A binder for the competence protein ComK from Salinicoccus must suit a site of mixed chemistry. On the target, the nonpolar side chains of L20, L23, I36 and L37 share the surface with histidines H18 and H92, acidic E21 and D44, and basic R93, much of it in loops. The problem is to cover the hydrocarbon without stranding polar groups away from both water and a partner.

The target sequence: MKNFSFLLHDIKYLEPVHHLEFLSQAIYPHRHEYSILTTDVWLDQLLIHQYGTSLKARRDHLRYVHNIHRLGPIVMDERTNFVLFPLTSSAHRNAFWINLRTILRFSTPENERYQTRIHFSDGTFKDVLFDKKTCEKQYQKTLTVLDRMVKIREYPELYFNVKPTQ

The starting design, a helical minibinder of 73 residues: MGRKEEFFKRIFREEMKLGRRSGETIEEVAEWLYDAIDFLTDPENPNYPDPEESRARLRRLLEKMLKEARERE

Here is the predicted structure of the unmutated complex.
Amino acid sequence: MKNFSFLLHDIKYLEPVHHLEFLSQAIYPHRHEYSILTTDVWLDQLLIHQYGTSLKARRDHLRYVHNIHRLGPIVMDERTNFVLFPLTSSAHRNAFWINLRTILRFSTPENERYQTRIHFSDGTFKDVLFDKKTCEKQYQKTLTVLDRMVKIREYPELYFNVKPTQ
Amino acid sequence: MGRKEEFFKRIFREEMKLGRRSGETIEEVAEWLYDAIDFLTDPENPNYPDPEESRARLRRLLEKMLKEARERE
Repeated sequence: MKNFSFLLHDIKYLEPVHHLEFLSQAIYPHRHEYSILTTDVWLDQLLIHQYGTSLKARRDHLRYVHNIHRLGPIVMDERTNFVLFPLTSSAHRNAFWINLRTILRFSTPENERYQTRIHFSDGTFKDVLFDKKTCEKQYQKTLTVLDRMVKIREYPELYFNVKPTQ
Repeated sequence: MGRKEEFFKRIFREEMKLGRRSGETIEEVAEWLYDAIDFLTDPENPNYPDPEESRARLRRLLEKMLKEARERE
């Protein structure tokens, strides 16, 4: 493998898999891609190589600036509002990461094995084992982080103890 | 198990390569590799029907590979 595969901004989600040769996959509207890396490691490598940062650095920023200590959304590219946020913890460094832009809504599926149906803008859905309340909370948290990032750039004095230049 | 051990050896090599290039110590990478074993041997994983035995085997393999890696440094 030639370093790693880049994640494209039309990704729907990045998830753990139980496969004989791979640990994770990236799902797009018309294709998927497997990886030997876990989802967290794949995301971290992308942040390192394409954005000059790391998953740790992004998480530290969330803690320091946004007071978010768990399940923090990761803004991949501010220019395109490309954001991945987790719906599960990073147990085994293999969380479920979902792209904010691709989500239409969450619902409860009829299949009792699953707890939540995620509806995507491409007309598809995915049933998952994590509860709808957590999905909705994470979605709202992500919107809040994005809104605050805009406001912090426009009004830094309101969010940091910095005296305005006169 | 032979195929599964070869898959894990591939995971070890890739994770060690990436972690060492990123400045992680062998011990920091090892923590993630133990986590990978726990993921692979999750009872929900149909590819590992005897998860306790598989976990023990992969952990022994990991410890052997870590010992070899430490001796190279």

All structures and changes in binding described here are computed predictions, with no measurement to confirm them. Each variant is built on the incumbent, the best design so far, and compared with it.

## Variant 1: F7Y and N45K

Binder F7, in the first helix, lies against target L20, E21, F22, L23 and I36, while N45, in a binder loop, hydrogen-bonds to target H18. The prediction for F7Y with N45K is strongly unfavorable. The variant has no reliable placement on the target. Burying a new hydroxyl or replacing a short amide with a long cation could each be costly, but the effects cannot be separated.

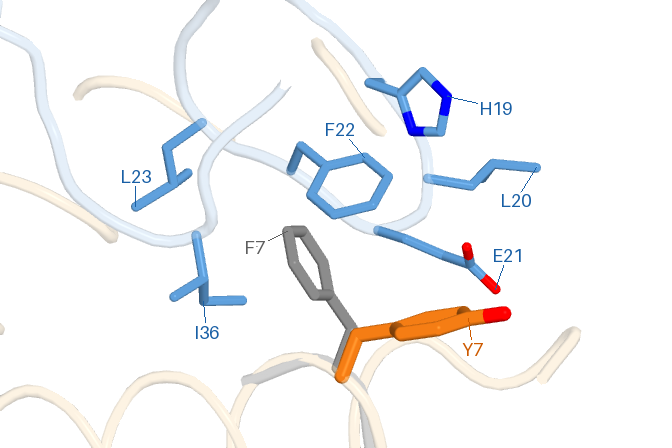
F7Y, overlaid on the incumbent's pose near target L20, E21, L23 and I36, with the old side chain gray, the new one orange and target residues blue. Here and below, any dashes link polar atoms that lie close in one sampled model; the text goes by what most predictions agree on, which may be fewer bonds.

## Variant 2: R10W, W32N, F39Q and D42L

Binder R10 hydrogen-bonds to the backbone of target E21 and touches I36. In the binder's second helix, W32 rests on target R93, and F39 on target P16, V17, H18, L23 and H92; binder D42 only grazes target H18. According to the structural model, R10W, W32N, F39Q and D42L together greatly decrease binding. No credible complex emerges. Two aromatic faces and an arginine's hydrogen bond disappear at once, so no single cause can be assigned.

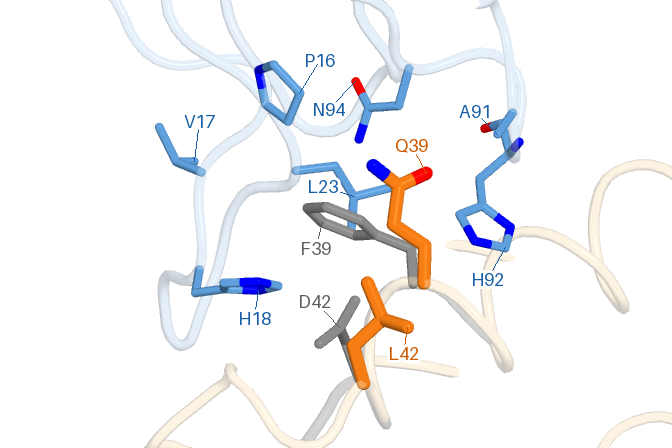
F39Q and D42L, overlaid on the incumbent's pose near target P16, H18, L23 and H92.

## Variant 3: K4T and F7R

Binder K4 has no persistent contact, whereas F7 covers the patch around target L20 and L23. After K4T and F7R, the binder is predicted to bind far more loosely. Its position on the target becomes uncertain. Arginine in place of a well-packed ring is the more natural suspect, although K4T is not excluded.

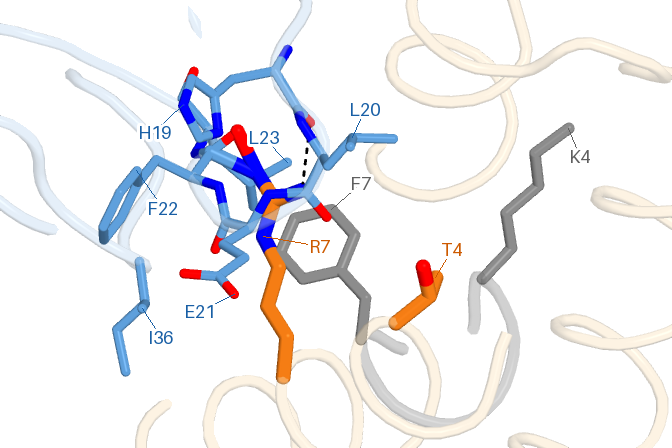
F7R and K4T, with target L20, E21, F22, L23 and I36.

## Variant 4: F7S, F39V, N45S and N47S

Binder F7 and F39 both reach target L23. In the binder's loop, N45 hydrogen-bonds to target H18, and N47 bonds to that histidine's backbone and touches target L20. As long as F7S, F39V, N45S and N47S are included, the binder is expected to fall far short of the incumbent. The model finds no dependable arrangement. Every replacement is smaller, which probably removes both packing surface and hydrogen-bonding reach.

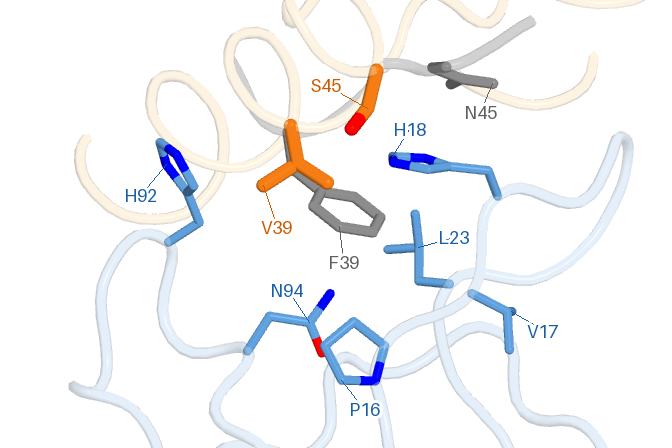
F39V and N45S, overlaid on the incumbent's pose near target P16, H18, L23 and H92.

## Variant 5: D35K and N47D

Binder D35 sits against target H92, and binder N47 bonds to the backbone of target H18. For D35K with N47D, the computed effect is very unfavorable. Docking is unresolved. Lysine brings positive charge toward target R93, and aspartate lacks the amide donor of asparagine; either change might explain the result.

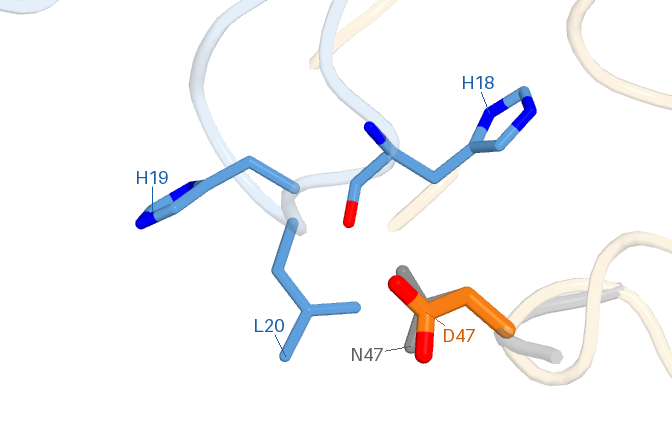
N47D, overlaid on the incumbent's pose beside target H18, H19 and L20.

## Variant 6: I11L

Binder I11, a helical turn from F7, contacts target L23 and I36. According to the structural model, I11L sharply decreases binding. This substitution alone leaves the binder without a well-defined binding mode. The two side chains are isomers that branch at different carbons, so shape appears to matter here beyond hydrophobicity.

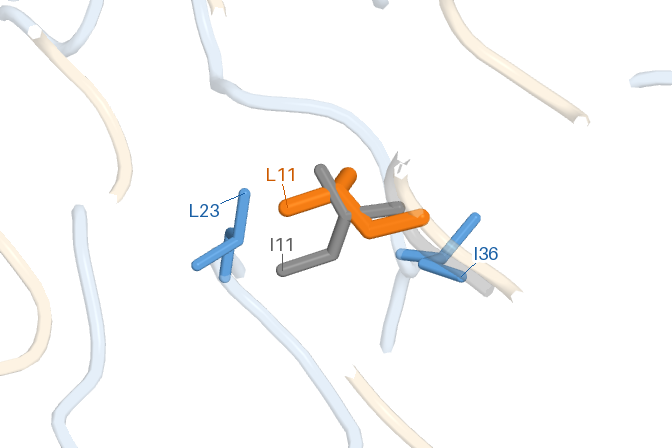
I11L, with target L23 and I36.

## Variant 7: E15I

Binder E15, another turn along the first helix, only brushes target L37 and V41. After E15I, the binder is expected to bind much tighter, and this variant becomes the incumbent.

I15 packs against target L37. Elsewhere, binder R10 gains a salt bridge to target E21, binder K4 reaches target L20 and binder L18 reaches target F4, while binder F7 loses touch with target F22, L23 and I36. A carboxylate beside leucine and valine gives up hydration for little return, so replacing it with hydrocarbon plausibly relieves a penalty.

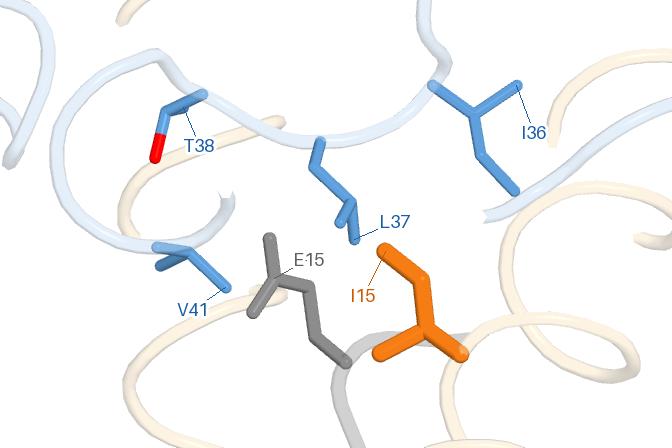
E15I, with target I36, L37, T38 and V41.

## Variant 8: G2S and L18A

Binder G2 makes no lasting contact, and binder L18, late in the first helix, touches target F4, L37 and Q45. As long as G2S and L18A are included, the binder is predicted to outbind the incumbent, so both are carried forward.

S2 stays off the target. A18 touches target Q45 and forms a hydrogen bond with it involving backbone. Binder F7 regains target F22 and I36, and binder I11 picks up target L23, while the contacts gained by binder K4, R10 and I15 in the previous variant lapse. A smaller residue at 18 may let the helix settle differently, though S2 could also contribute.

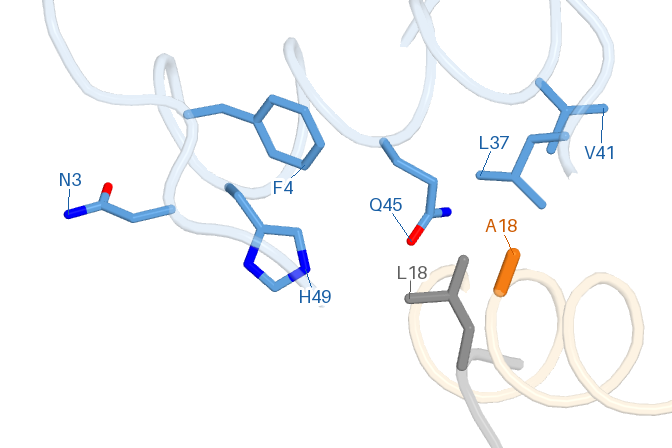
L18A, with target F4, L37, V41 and Q45.

## Variant 9: I11L, A18R, R21N and L40W

Binder I11 touches target L23 and I36, binder A18 and R21 hydrogen-bond to target Q45, and binder L40 meets target L23. The forecast for I11L, A18R, R21N and L40W is strongly unfavorable. No trustworthy complex is obtained. I11L was already damaging alone, so this says little about the others, although arginine and tryptophan could crowd their sites.

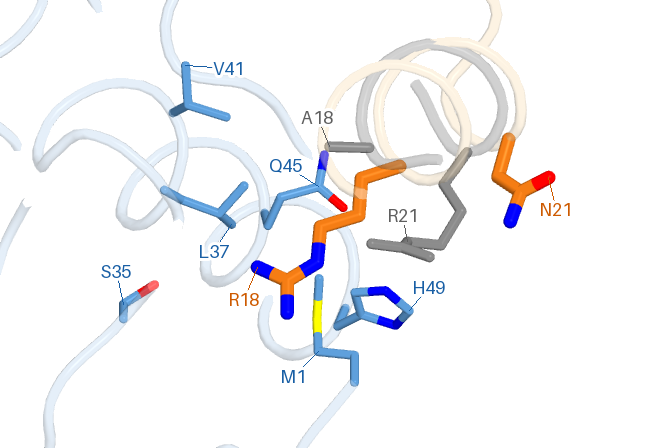
A18R and R21N, overlaid on the incumbent's pose near target L37, V41, Q45 and H49.

## Variant 10: F39K

The ring of binder F39 sits among target P16, V17, H18, L23 and H92. According to the structural model, F39K greatly decreases binding. The binder can no longer be placed with confidence. A flexible, charged chain probably cannot replace a flat face among these rings and aliphatic groups, a reading consistent with the earlier variants carrying glutamine or valine here.

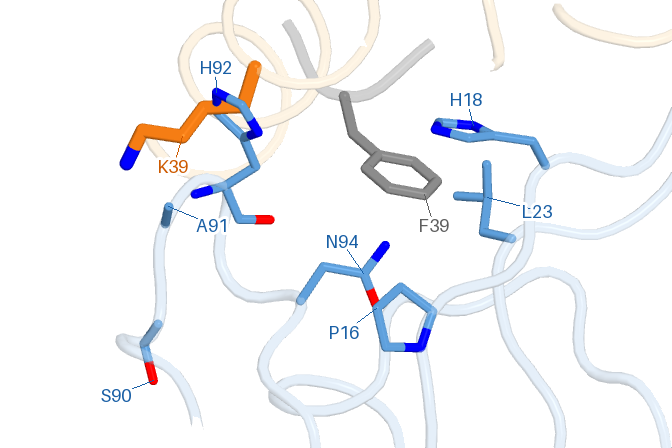
F39K, overlaid on the incumbent's pose near target P16, H18, L23 and H92.

## Variant 11: F7W

In the incumbent, binder F7 spans target L20, E21, F22, L23 and I36. After F7W, the modelled binding is much looser.

W7 retains only target L20 and E21. Binder N45 loses its hydrogen bond to target H18, although binder D42 now touches that histidine and binder R10 pairs with target E21. The indole seems unable to sit as the phenyl ring does, so aromatic character alone is apparently not enough.

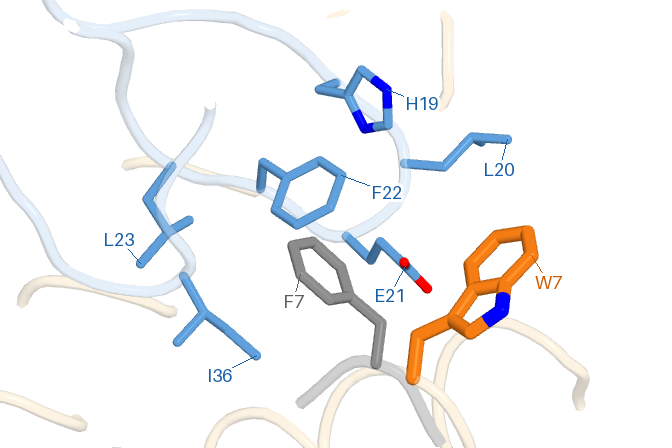
F7W, with target L20, E21, F22, L23 and I36.

## Variant 12: R13E and A56R

Neither binder R13, in the first helix, nor binder A56, in the third, engages the target steadily. With R13E and A56R included, the binder is expected to track the incumbent closely, and they are not retained. Both new residues stay clear of the interface, and the only added contact is binder R21 against target H49. These charges probably remain in water.

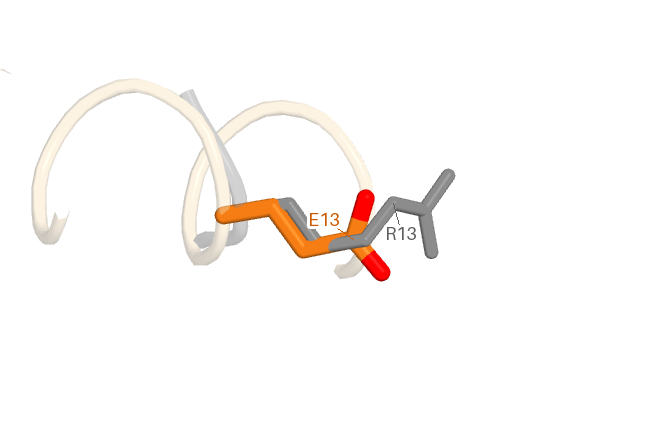
R13E, with no target residue close enough to be drawn.

## Variant 13: E14D

Binder E14 leans on target I36 from the first helix. The predicted effect of E14D is unfavorable. D14 still touches I36 and gains a hydrogen bond involving backbone with target N3, but binder R21 loses its bond to target Q45. With charge unchanged, the cost may lie in aspartate's shorter reach or its weaker preference for helices.

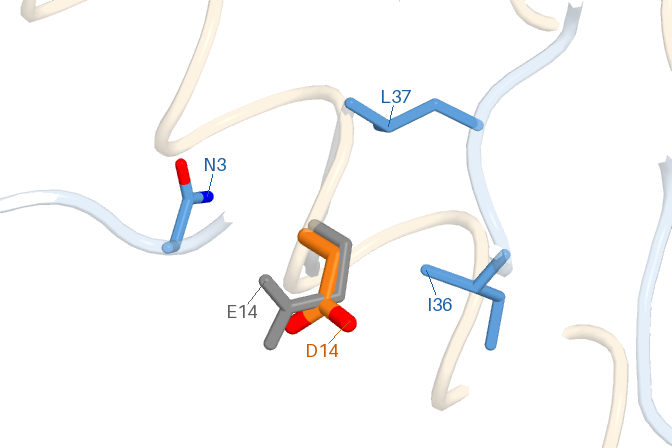
E14D, with target N3, I36 and L37.

## Variant 14: E44A

Binder E44, in a loop, scarcely reaches target H18. According to the structural model, E44A leaves binding essentially unaffected, and the incumbent stands. A44 is equally marginal, suggesting that the carboxylate contributes little at this distance.

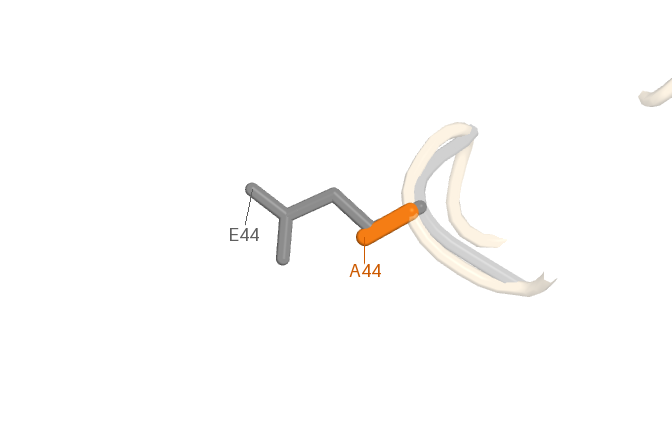
E44A, with no target residue near enough to be shown.

## Variant 15: F7K and N47Y

Binder F7 covers the patch from target L20 to L23 along with I36, and binder N47 touches target L20. After F7K and N47Y, the binder is predicted to bind more loosely.

K7 keeps target L20 and E21 and forms a salt bridge with the latter, while Y47 lies against target H19 and L20. Binder R10 and I11 gain contacts with target E21, and binder D42 with target H18. However, binder I11 leaves target L23, and the hydrogen bonds of binder R21 and N45 are lost. The ion pairs may only partly repay the lost packing. The setback is milder than in other variants at position 7, but the share due to Y47 is unknown.

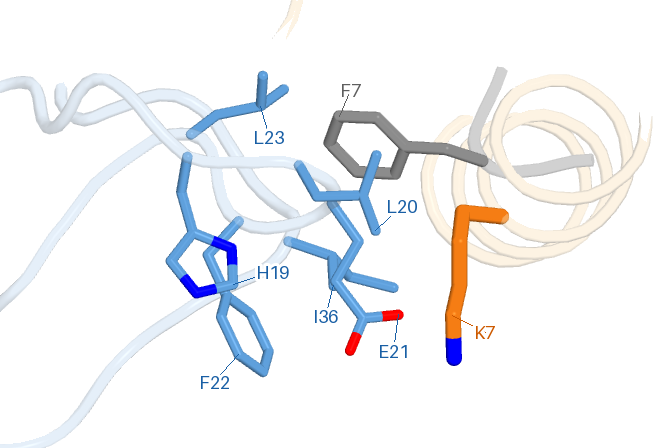
F7K, with target L20, E21, F22, L23 and I36.

## Variant 16: I15V, E24Y, D42E and A69V

Binder I15 now just grazes target L37, and binder D42 grazes target H18. Binder E24, in the loop after the first helix, and A69, in the third helix, have no regular partner. With I15V, E24Y, D42E and A69V included, the binder is predicted to outbind the incumbent, and all are kept.

Y24 hydrogen-bonds to target D44 and packs on I48, while the longer E42 reaches target H18 with a hydrogen bond. V15 stays at the margin of target I36 and L37, and V69 makes no steady contact. Binder S22 gains target I48 and H49, as binder A18 and R21 release target Q45. Tyrosine offers a donor for the acid and a ring for the isoleucine, a plausible source of the gain, but no substitution is isolated.

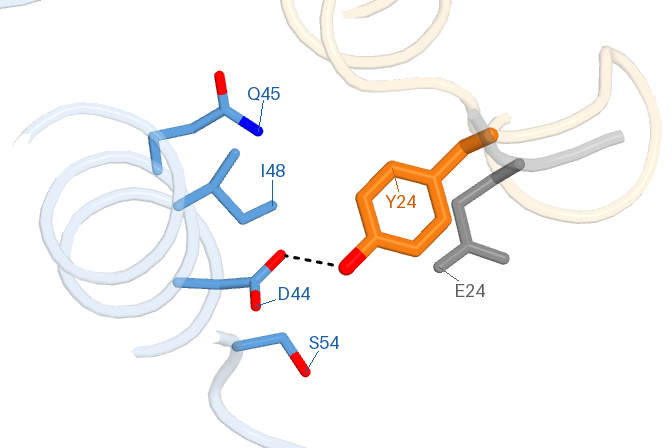
E24Y, with target D44, Q45, I48 and S54.

## What the target asks of a binder

The best design is variant 16, which differs from the start by G2S, E15V, L18A, E24Y, D42E and A69V. It has a confidently modelled interface and is predicted to bind far better than the starting design.

Its sequence: MSRKEEFFKRIFREVMKAGRRSGYTIEEVAEWLYDAIDFLTEPENPNYPDPEESRARLRRLLEKMLKEVRERE

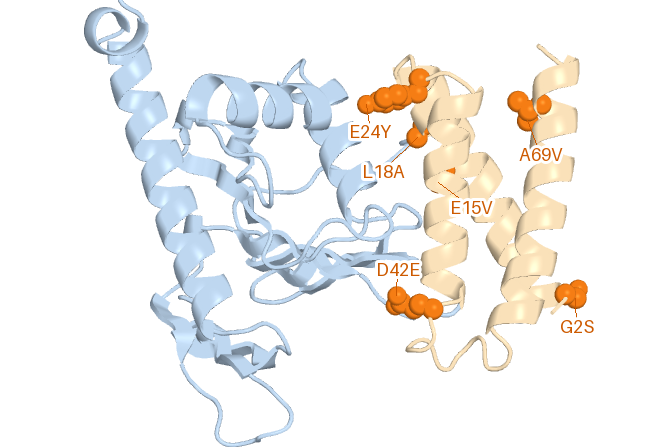
The whole final complex, with the target pale blue, the binder pale orange and side chains that differ from the start as orange spheres.

The predictions favor a closely fitted nonpolar center: phenylalanine at binder position 7 against target L20, F22 and I36, isoleucine at 11 against target L23 and I36, and phenylalanine at 39 among target P16, H18, L23 and H92. They prefer a nonpolar residue to glutamate at binder position 15, near target L37, and glutamate to aspartate at 14.

Around this center, the favored design has a small residue at binder position 18, tyrosine at 24 for target D44 and I48, and E42 and N47 hydrogen-bonding to target H18. Binder R10 bonds to the backbone of target E21, while binder E31 and D35 form salt bridges with target R93, against which binder W32 packs. None of these peripheral choices is tested alone. Binder positions 13, 44 and 56 appear tolerant.

The predictions argue against charge at binder position 39, against replacing F7, and against assuming that a similar side chain will fit: leucine at 11 and tryptophan at 7 each bring a large computed loss of binding.